The surface that this binder covers on a toxin from Nitrosomonas is mostly helical, with exposed hydrophobic side chains lying among acidic and polar ones. The binder is a nanobody, numbered sequentially along its chain. All structures and outcomes here are computed, so experiments might show different effects on binding.

Target sequence: MSSPNSYELIITNPARDDLEAIAVYSFIKWGEELTTKYTEELYETITNIANNPETGKSRYGVPRVIKGCKSGRHVVFYRIAGQTIFIIRVLHETMDHGRHF

Starting nanobody: EVQLVESGGGLVQAGESLRLSCAASGSISNFSVMGWYRQPPGKQREGVAAISNSGRIYYAESVKGRFAISKANAKNTVYLQMNSLRPEDTAVYYCKVQQWYEGYWGQGTQVTVSS

In silico complex, binder last:
């Protein structure tokens, strides 16, 4: 059930690639328990953006139309266009984020 | 629900090859990672190889260059080609499908590598 103010959520191809890279890496490096917990938290962060898009913050070196929400060691970057939220990238917190936009 | 069936395990000599397969059935989301864990005797389960829905791959360092993961065109079957097998590769091999918030496991298949 959607509300009049709900947003459509679109995961862009670059963000999907980011998520898949995280997932295969986590699968091997973190073991089953941590991988499941991390991907669940990441999913919750992404879906919560659709419900509360104003909670994201501007980040240094990133264009101001793009907001970021932290999930574990990653930041989920998104922008709002009308009633659609585009998940642009999901980057590790230690990366130089500006280089990826 | 996702059900996983592994096959292809067995007893081989060091230096030989085996190919494991894992067939998945049920509802698999368009975001998923399939892959293999193994549990050596008396040790914790460890990740071996993983492949994402779009074909992104990652290997444990201990198997890189010897093992190859791949997916069938039907997209619900993953394979692990294990070459140049060593006694330390002896383990129960488990297929796993990881989705956003759920992981599903196969029953495991025994691989034993003798010297």
């Amino acid at each position: 059930m959607s509300s009049p103010n709900s947003y459509e959520l679109i995961i862009t191809n670059p963000a999907r690639d980011d998520l898949e890279a995280i997932a295969v890496y986590s699968f091997i490096k973190w073991g089953e328990e941590l991988t499941t917990k991390y991907t669940e938290e990441l999913y919750e962060t992404i879906t919560n953006i659709a419900n509360n898009p104003e909670t994201g913050k501007s980040r240094y070196g990133v264009p101001r139309v793009i907001k970021g929400c932290k999930s574990g060691r990653h930041v989920v970057f998104y922008r709002i266009a009308g009633q659609t939220i585009f998940i642009i990238r999901v980057l590790h917190e230690t990366m130089d984020h500006g280089r990826h936009f | 629900e996702v059900q996983l069936v592994e096959s292809g395990g067995g007893l081989v000599q060091a230096g030989e090859s085996l190919r494991l397969s894992c067939a998945a059935s049920g509802s698999i989301s368009n975001f998923s990672v399939m892959g293999w864990y193994r549990q050596p005797p008396g040790k914790q389960r460890e990740g071996v190889a993983a492949i994402s829905n779009s074909g992104r791959i990652y290997y444990a360092e201990s198997v890189k260059g010897r093992f190859a993961i791949s997916k069938a065109n039907a997209k619900n079957t993953v394979y692990l080609q294990m070459n140049s097998l060593r006694p330390e590769d002896t383990a129960v091999y488990y297929c796993k499908v990881q989705q956003w918030y759920e992981g599903y496991w196969g029953q495991g298949t025994q691989v034993t590598v003798s010297s």

At the start, the binder's Val33, Tyr37 and Ala50 gather around target Phe27. CDR2 meets the stretch from target Glu20 to Lys29, while CDR3 reaches toward target Tyr43. Each step edits the best design so far and is compared with it.

## Step 1: Position 35

Gly35 to Asp, in CDR1, comes out far behind in the prediction. The glycine only grazes target Phe27, and the variant has no reliable pose. A charge beside that aromatic ring may be costly to bury.

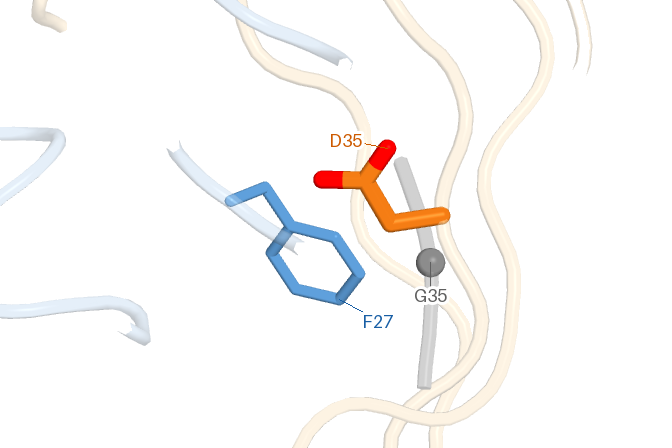
Gly35 to Asp beside target Phe27, with the old side chain gray, the new one orange and target residues blue. These views use one predicted model apiece and draw its polar contacts as dashes; only those that persist from model to model count as bonds in the text.

## Step 2: Positions 31 and 35

Phe31 to Ser and Gly35 to Phe together are predicted to impair binding severely. No dependable pose emerges. Serine removes a ring that rested on target Leu19 and Glu20, while phenylalanine may crowd target Phe27; either could be responsible.

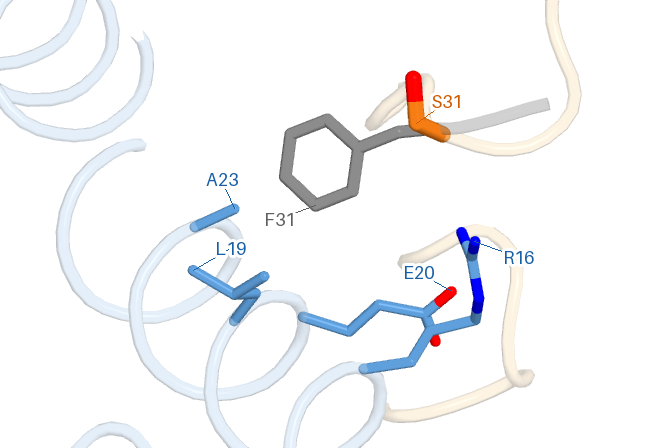
Phe31 to Ser, laid onto the earlier pose, near target Leu19 and Glu20.

## Step 3: Position 34

Met34 to Leu, in CDR1, underperforms in silico. Its faint contact with target Phe27 disappears. Binder Phe31 also leaves target Leu19 and Glu20, and framework Arg45 loses its salt bridge to target Glu32, suggesting an indirect effect.

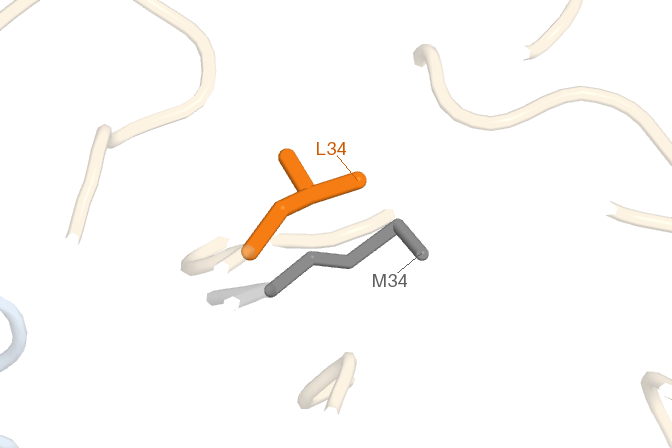
Close-up of Met34 to Leu, with no target residue near enough to draw.

## Step 4: Position 34

Met34 to Ala leaves the prediction about level, and is not kept. Alanine still brushes target Phe27, and binder Lys96 gains a hydrogen bond to target Thr36, while Tyr37 loses one to target Glu32. Binder Phe31 loses the same packing as before, so that loss alone cannot explain leucine's result.

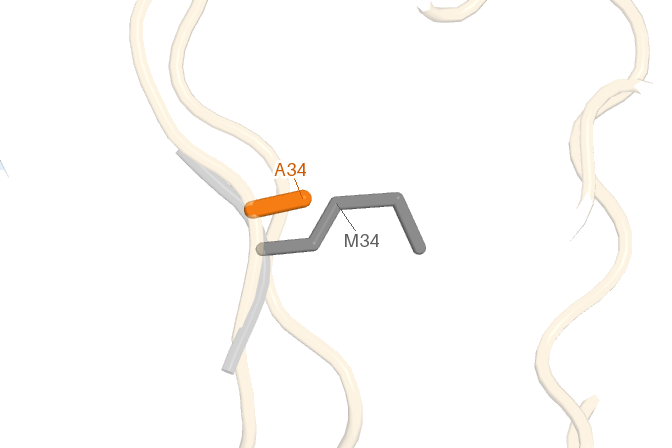
Close-up of Met34 to Ala, with no target residue near enough to draw.

## Step 5: Positions 51, 52 and 101

For Ile51 to Asn, Ser52 to Val and Tyr101 to Thr, the predicted effect is strongly negative. Valine meets target Val24 but cannot replace serine's hydrogen bond to target Glu20. Asn51 makes no steady contact, and Thr101 keeps target Tyr43 but loses Glu40. The pose shifts, obscuring each edit's share.

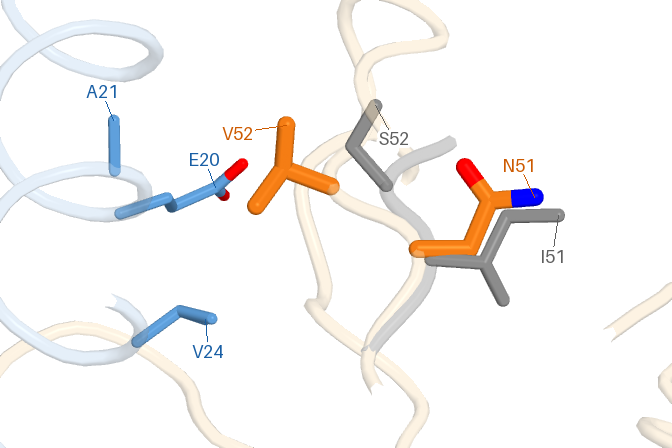
Ser52 to Val and Ile51 to Asn near target Glu20 and Val24, with the old binder laid onto the new pose.

## Step 6: Positions 33 and 52

Val33 to Leu with Ser52 to Asp underperforms badly in silico, leaving the pose uncertain. Valine sat against target Ala23, Val24 and Phe27, where leucine may be too long. Aspartate would also bring a like charge toward target Glu20.

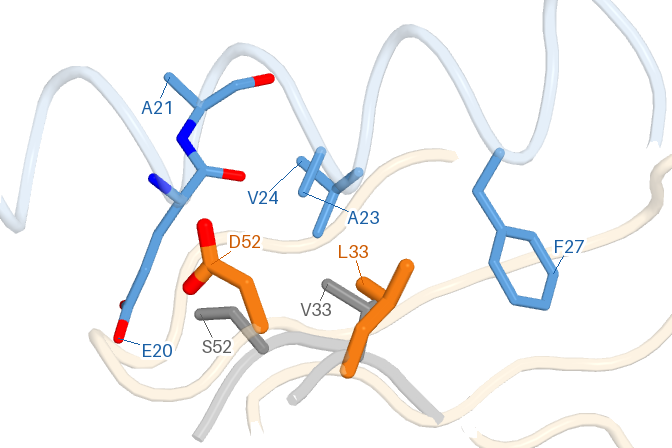
Val33 to Leu and Ser52 to Asp, laid onto the earlier pose, near target Glu20, Ala23, Val24 and Phe27.

## Step 7: Positions 52 and 56

Ser52 to Thr and Arg56 to Glu, both in CDR2, come out far behind in the prediction. Threonine retains a hydroxyl yet loses the hydrogen bond to target Glu20. Arginine lay along target Glu20, Ala21 and Val24, whereas glutamate hardly reaches Ala21 and may be repelled by the acidic surroundings.

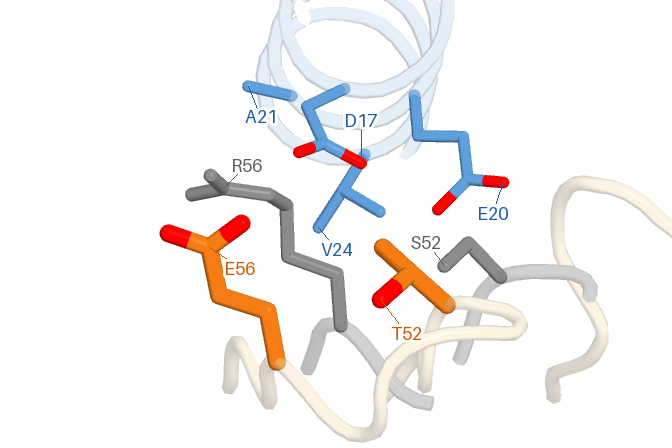
Ser52 to Thr and Arg56 to Glu near target Glu20, Ala21 and Val24.

## Step 8: Positions 56 and 102

Arg56 to Ile with Glu102 to Gly is predicted to improve binding, and both are carried forward. Isoleucine settles against target Asp17 and Ala21. In CDR3, Glu102 had no steady contact, but glycine forms a backbone hydrogen bond to target Glu40. Compact packing, backbone freedom and removal of a negative charge could each contribute.

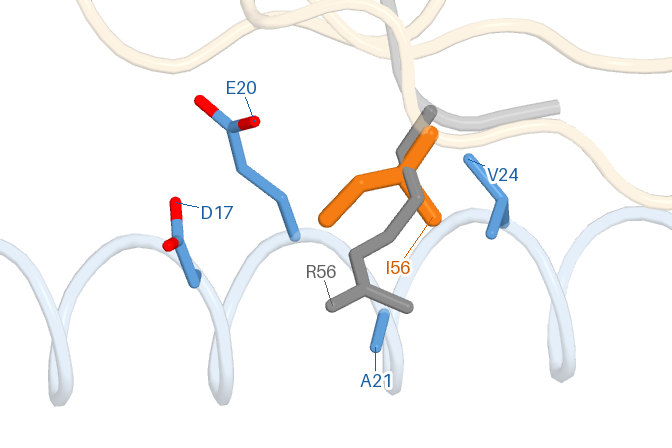
Arg56 to Ile near target Asp17, Glu20, Ala21 and Val24.

## Step 9: Position 58

Tyr58 to Glu, in CDR2, outperforms in silico and is kept. Tyrosine covered target Val24, Tyr25, Ile28 and Lys29; glutamate retains Val24 and Ile28, while binder Ile56 gains contact with target Glu20. No salt bridge to target Lys29 appears, so the contacts leave the gain largely unexplained.

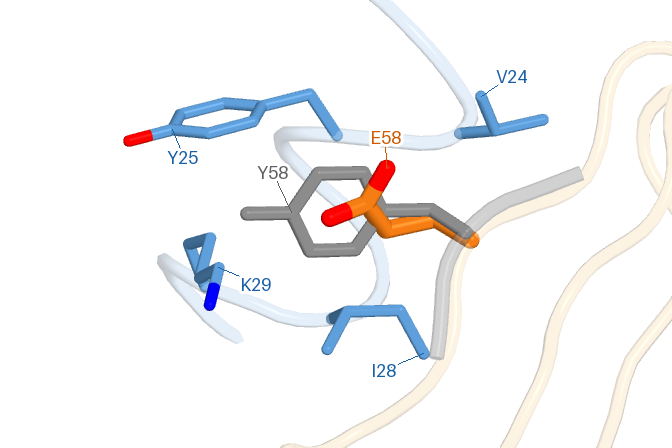
Tyr58 to Glu near target Val24, Tyr25, Ile28 and Lys29.

## Step 10: Position 30

Asn30 to Asp, in CDR1, makes little difference to the prediction and is set aside. Both side chains merely skim target Arg16, apparently too loosely for the added charge to matter.

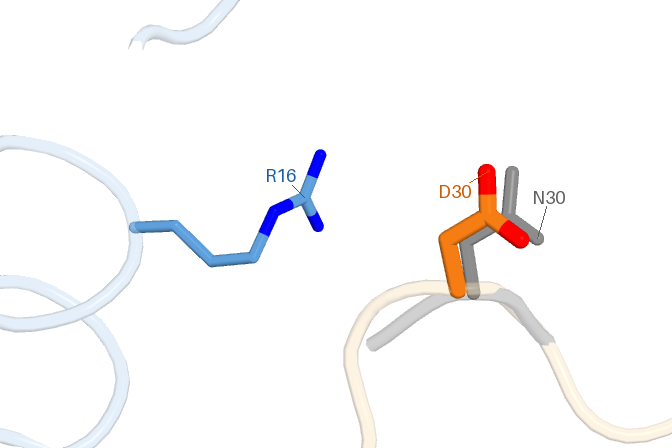
Asn30 to Asp beside target Arg16.

## Step 11: Positions 30, 96 and 101

Together, Asn30 to Asp, Lys96 to Arg and Tyr101 to Val come out ahead in the prediction, and all are carried forward. In CDR3, lysine only lay against target Phe27; arginine adds a salt bridge to target Glu32 and a hydrogen bond to target Thr36, as its broad guanidinium group allows. Val101 preserves contact with target Glu40 and Tyr43, and binder Gln98 and Trp100 gain hydrogen bonds along that helix. Asp30 remains peripheral. Arginine is a plausible contributor, but is not tested alone.

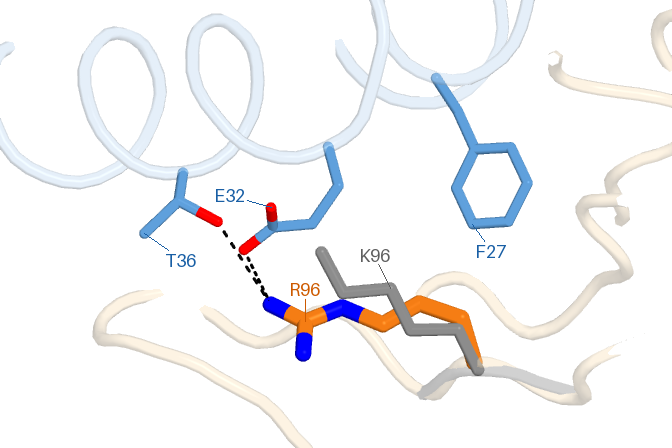
Lys96 to Arg among target Phe27, Glu32 and Thr36.

## Step 12: Positions 33, 35 and 53

Val33 to Thr, Gly35 to Tyr and Asn53 to Phe have a large negative predicted effect. Threonine loses valine's packing on target Phe27. Tyrosine reaches that ring and hydrogen-bonds to the backbone of target Ala23, but binder Tyr37 loses its bond to the Phe27 backbone, perhaps through crowding. Position 53 stays at the fringe of target Glu20.

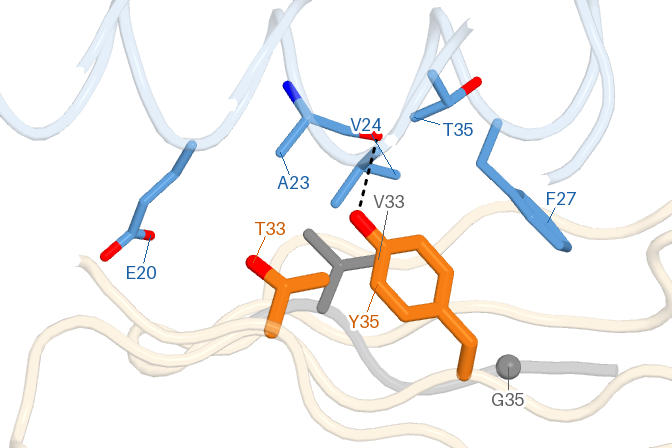
Val33 to Thr and Gly35 to Tyr near target Ala23, Val24 and Phe27.

## Step 13: Position 52

Ser52 to Gln alone is predicted to impair binding greatly. Glutamine touches target Glu20 and Val24 without reproducing serine's hydrogen bond. Binder Ser54 loses its backbone bond to target Glu20, and Arg96 its salt bridge. The site seems to need a very small hydrogen-bond donor, consistent with the earlier replacements.

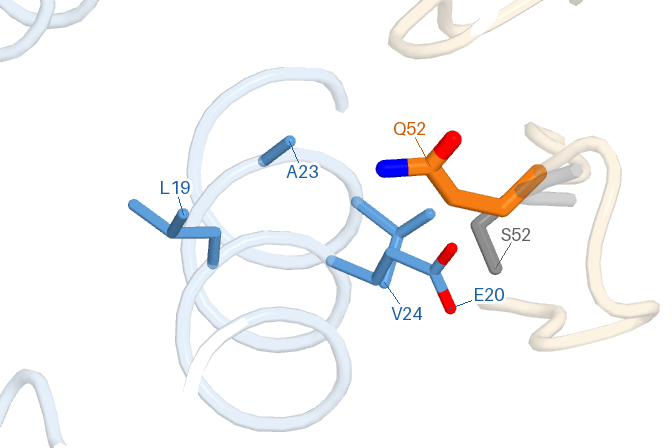
Ser52 to Gln near target Glu20 and Val24.

## Step 14: Positions 31, 56 and 96

The combination of Phe31 to Leu, Ile56 to Arg and Arg96 to Lys underperforms in silico. Leucine trades target Leu19, Glu20 and Thr39 for Arg16, and lysine gives up the bonds to target Glu32 and Thr36. New salt bridges, from binder Arg56 to target Asp17 and binder Asp30 to target Arg16, apparently fail to compensate.

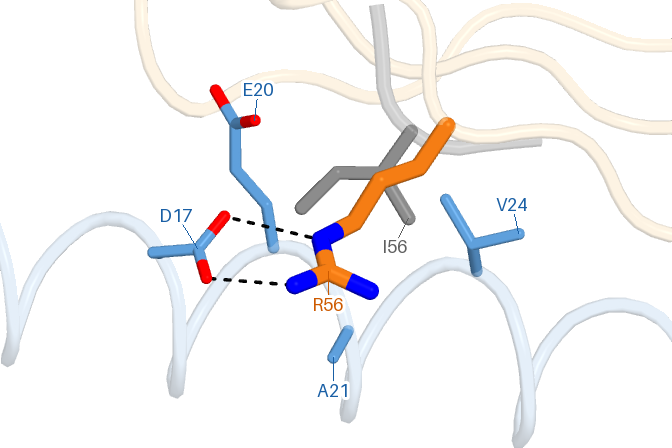
Ile56 to Arg near target Asp17, Glu20, Ala21 and Val24.

## Step 15: Positions 54, 99 and 101

With Ser54 to Arg, Gln99 to Val and Val101 to Tyr, the predicted effect is about neutral, and none is kept. Arg54 keeps the backbone bond to target Glu20 but loses the side-chain one, pairing with target Asp17 while nearing the like charge of target Arg16. Positions 99 and 101 keep their partners, though binder Gln98 and Trp100 lose hydrogen bonds. Gains and losses may cancel.

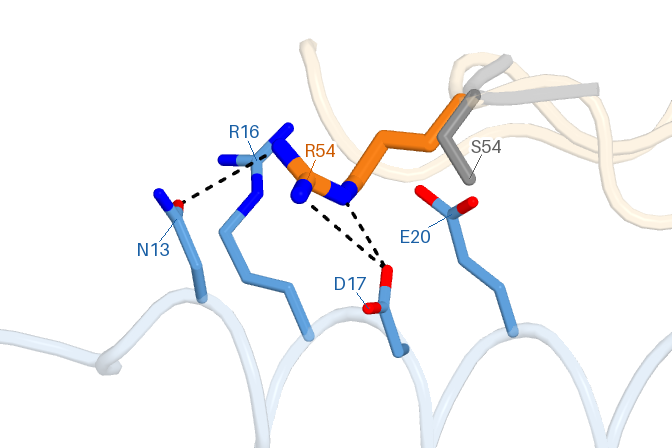
Ser54 to Arg near target Asn13, Arg16, Asp17 and Glu20.

## Step 16: Positions 52, 54 and 102

Ser52 to Asp, Ser54 to Gln and Gly102 to Ala come out far behind in the prediction. The hydrogen bonds from both serines to target Glu20 vanish, and Asp52 puts a negative charge beside it. Ala102 loses the backbone bond to target Glu40, and binder Ile56 loses its packing, so several anchors go at once.

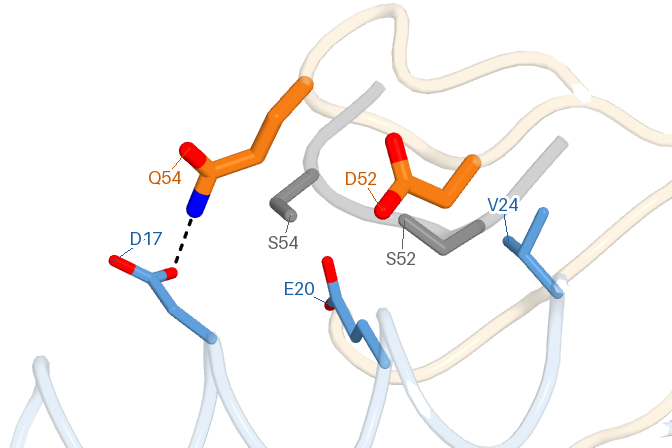
Ser52 to Asp and Ser54 to Gln near target Asp17, Glu20 and Val24.

## Step 17: Positions 33, 52 and 102

Val33 to Tyr, Ser52 to Glu and Gly102 to Asn underperform heavily in silico. Without a trustworthy pose, the causes are conjecture: tyrosine may overfill the space at target Ala23, glutamate may repel target Glu20, and asparagine may disturb the backbone bond to target Glu40.

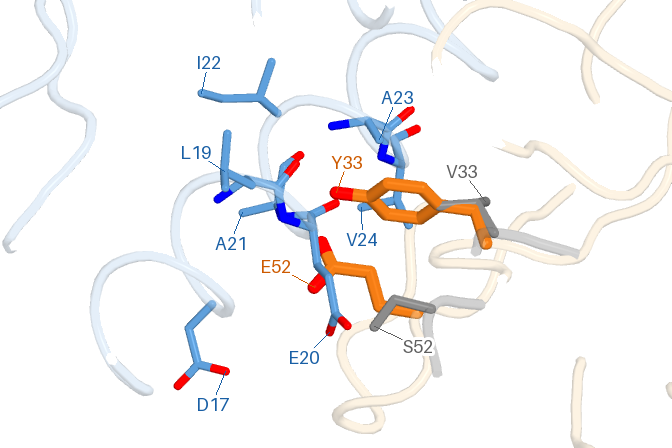
Val33 to Tyr and Ser52 to Glu, laid onto the earlier pose, near target Glu20, Ala23 and Val24.

## What the target wants

The best design overall comes from step 11 and carries Asp30, Ile56, Glu58, Arg96, Val101 and Gly102. It comes out far ahead of the start in the prediction, with a confidently modelled interface.

Final nanobody: EVQLVESGGGLVQAGESLRLSCAASGSISDFSVMGWYRQPPGKQREGVAAISNSGIIEYAESVKGRFAISKANAKNTVYLQMNSLRPEDTAVYYCRVQQWVGGYWGQGTQVTVSS

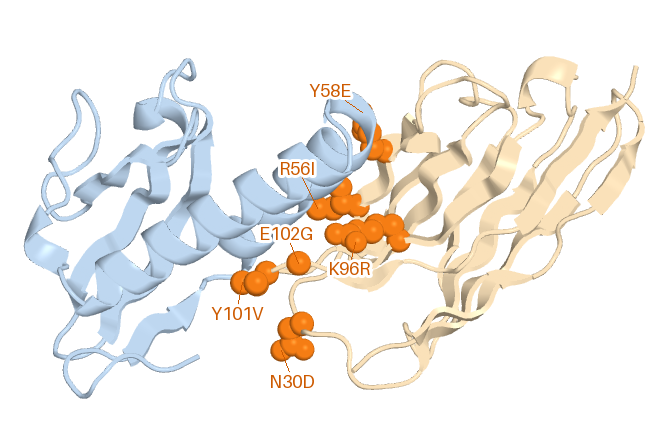
The final complex, with the target pale blue, the binder pale orange and side chains that differ from the start as orange spheres.

The predictions favor close hydrophobic packing secured by well-placed polar groups. Binder Val33 and Ala50 fit against target Val24 and Phe27, with Gly35 leaving room and Tyr37 bonding to the target backbone. Binder Phe31 and Trp100 cover target Leu19, and Trp100 extends to target Leu42, Tyr43 and Ile46, although Ala50, Tyr37 and Trp100 are never varied.

Target Glu20 is best served by a small hydroxyl at binder position 52, supported by Ser54. Binder Arg96 suits target Glu32 and Thr36, while Ile56 and Gly102 suit the surfaces at target Ala21 and Glu40, each favored as part of a combination. Glutamate outperforms tyrosine at binder position 58, and positions 30 and 101 appear more tolerant.

The predictions argue against replacing binder Ser52, adding charge or bulk at Gly35, and, less directly, altering Val33 or Phe31. A new salt bridge at the rim is not enough reason to give up these central contacts.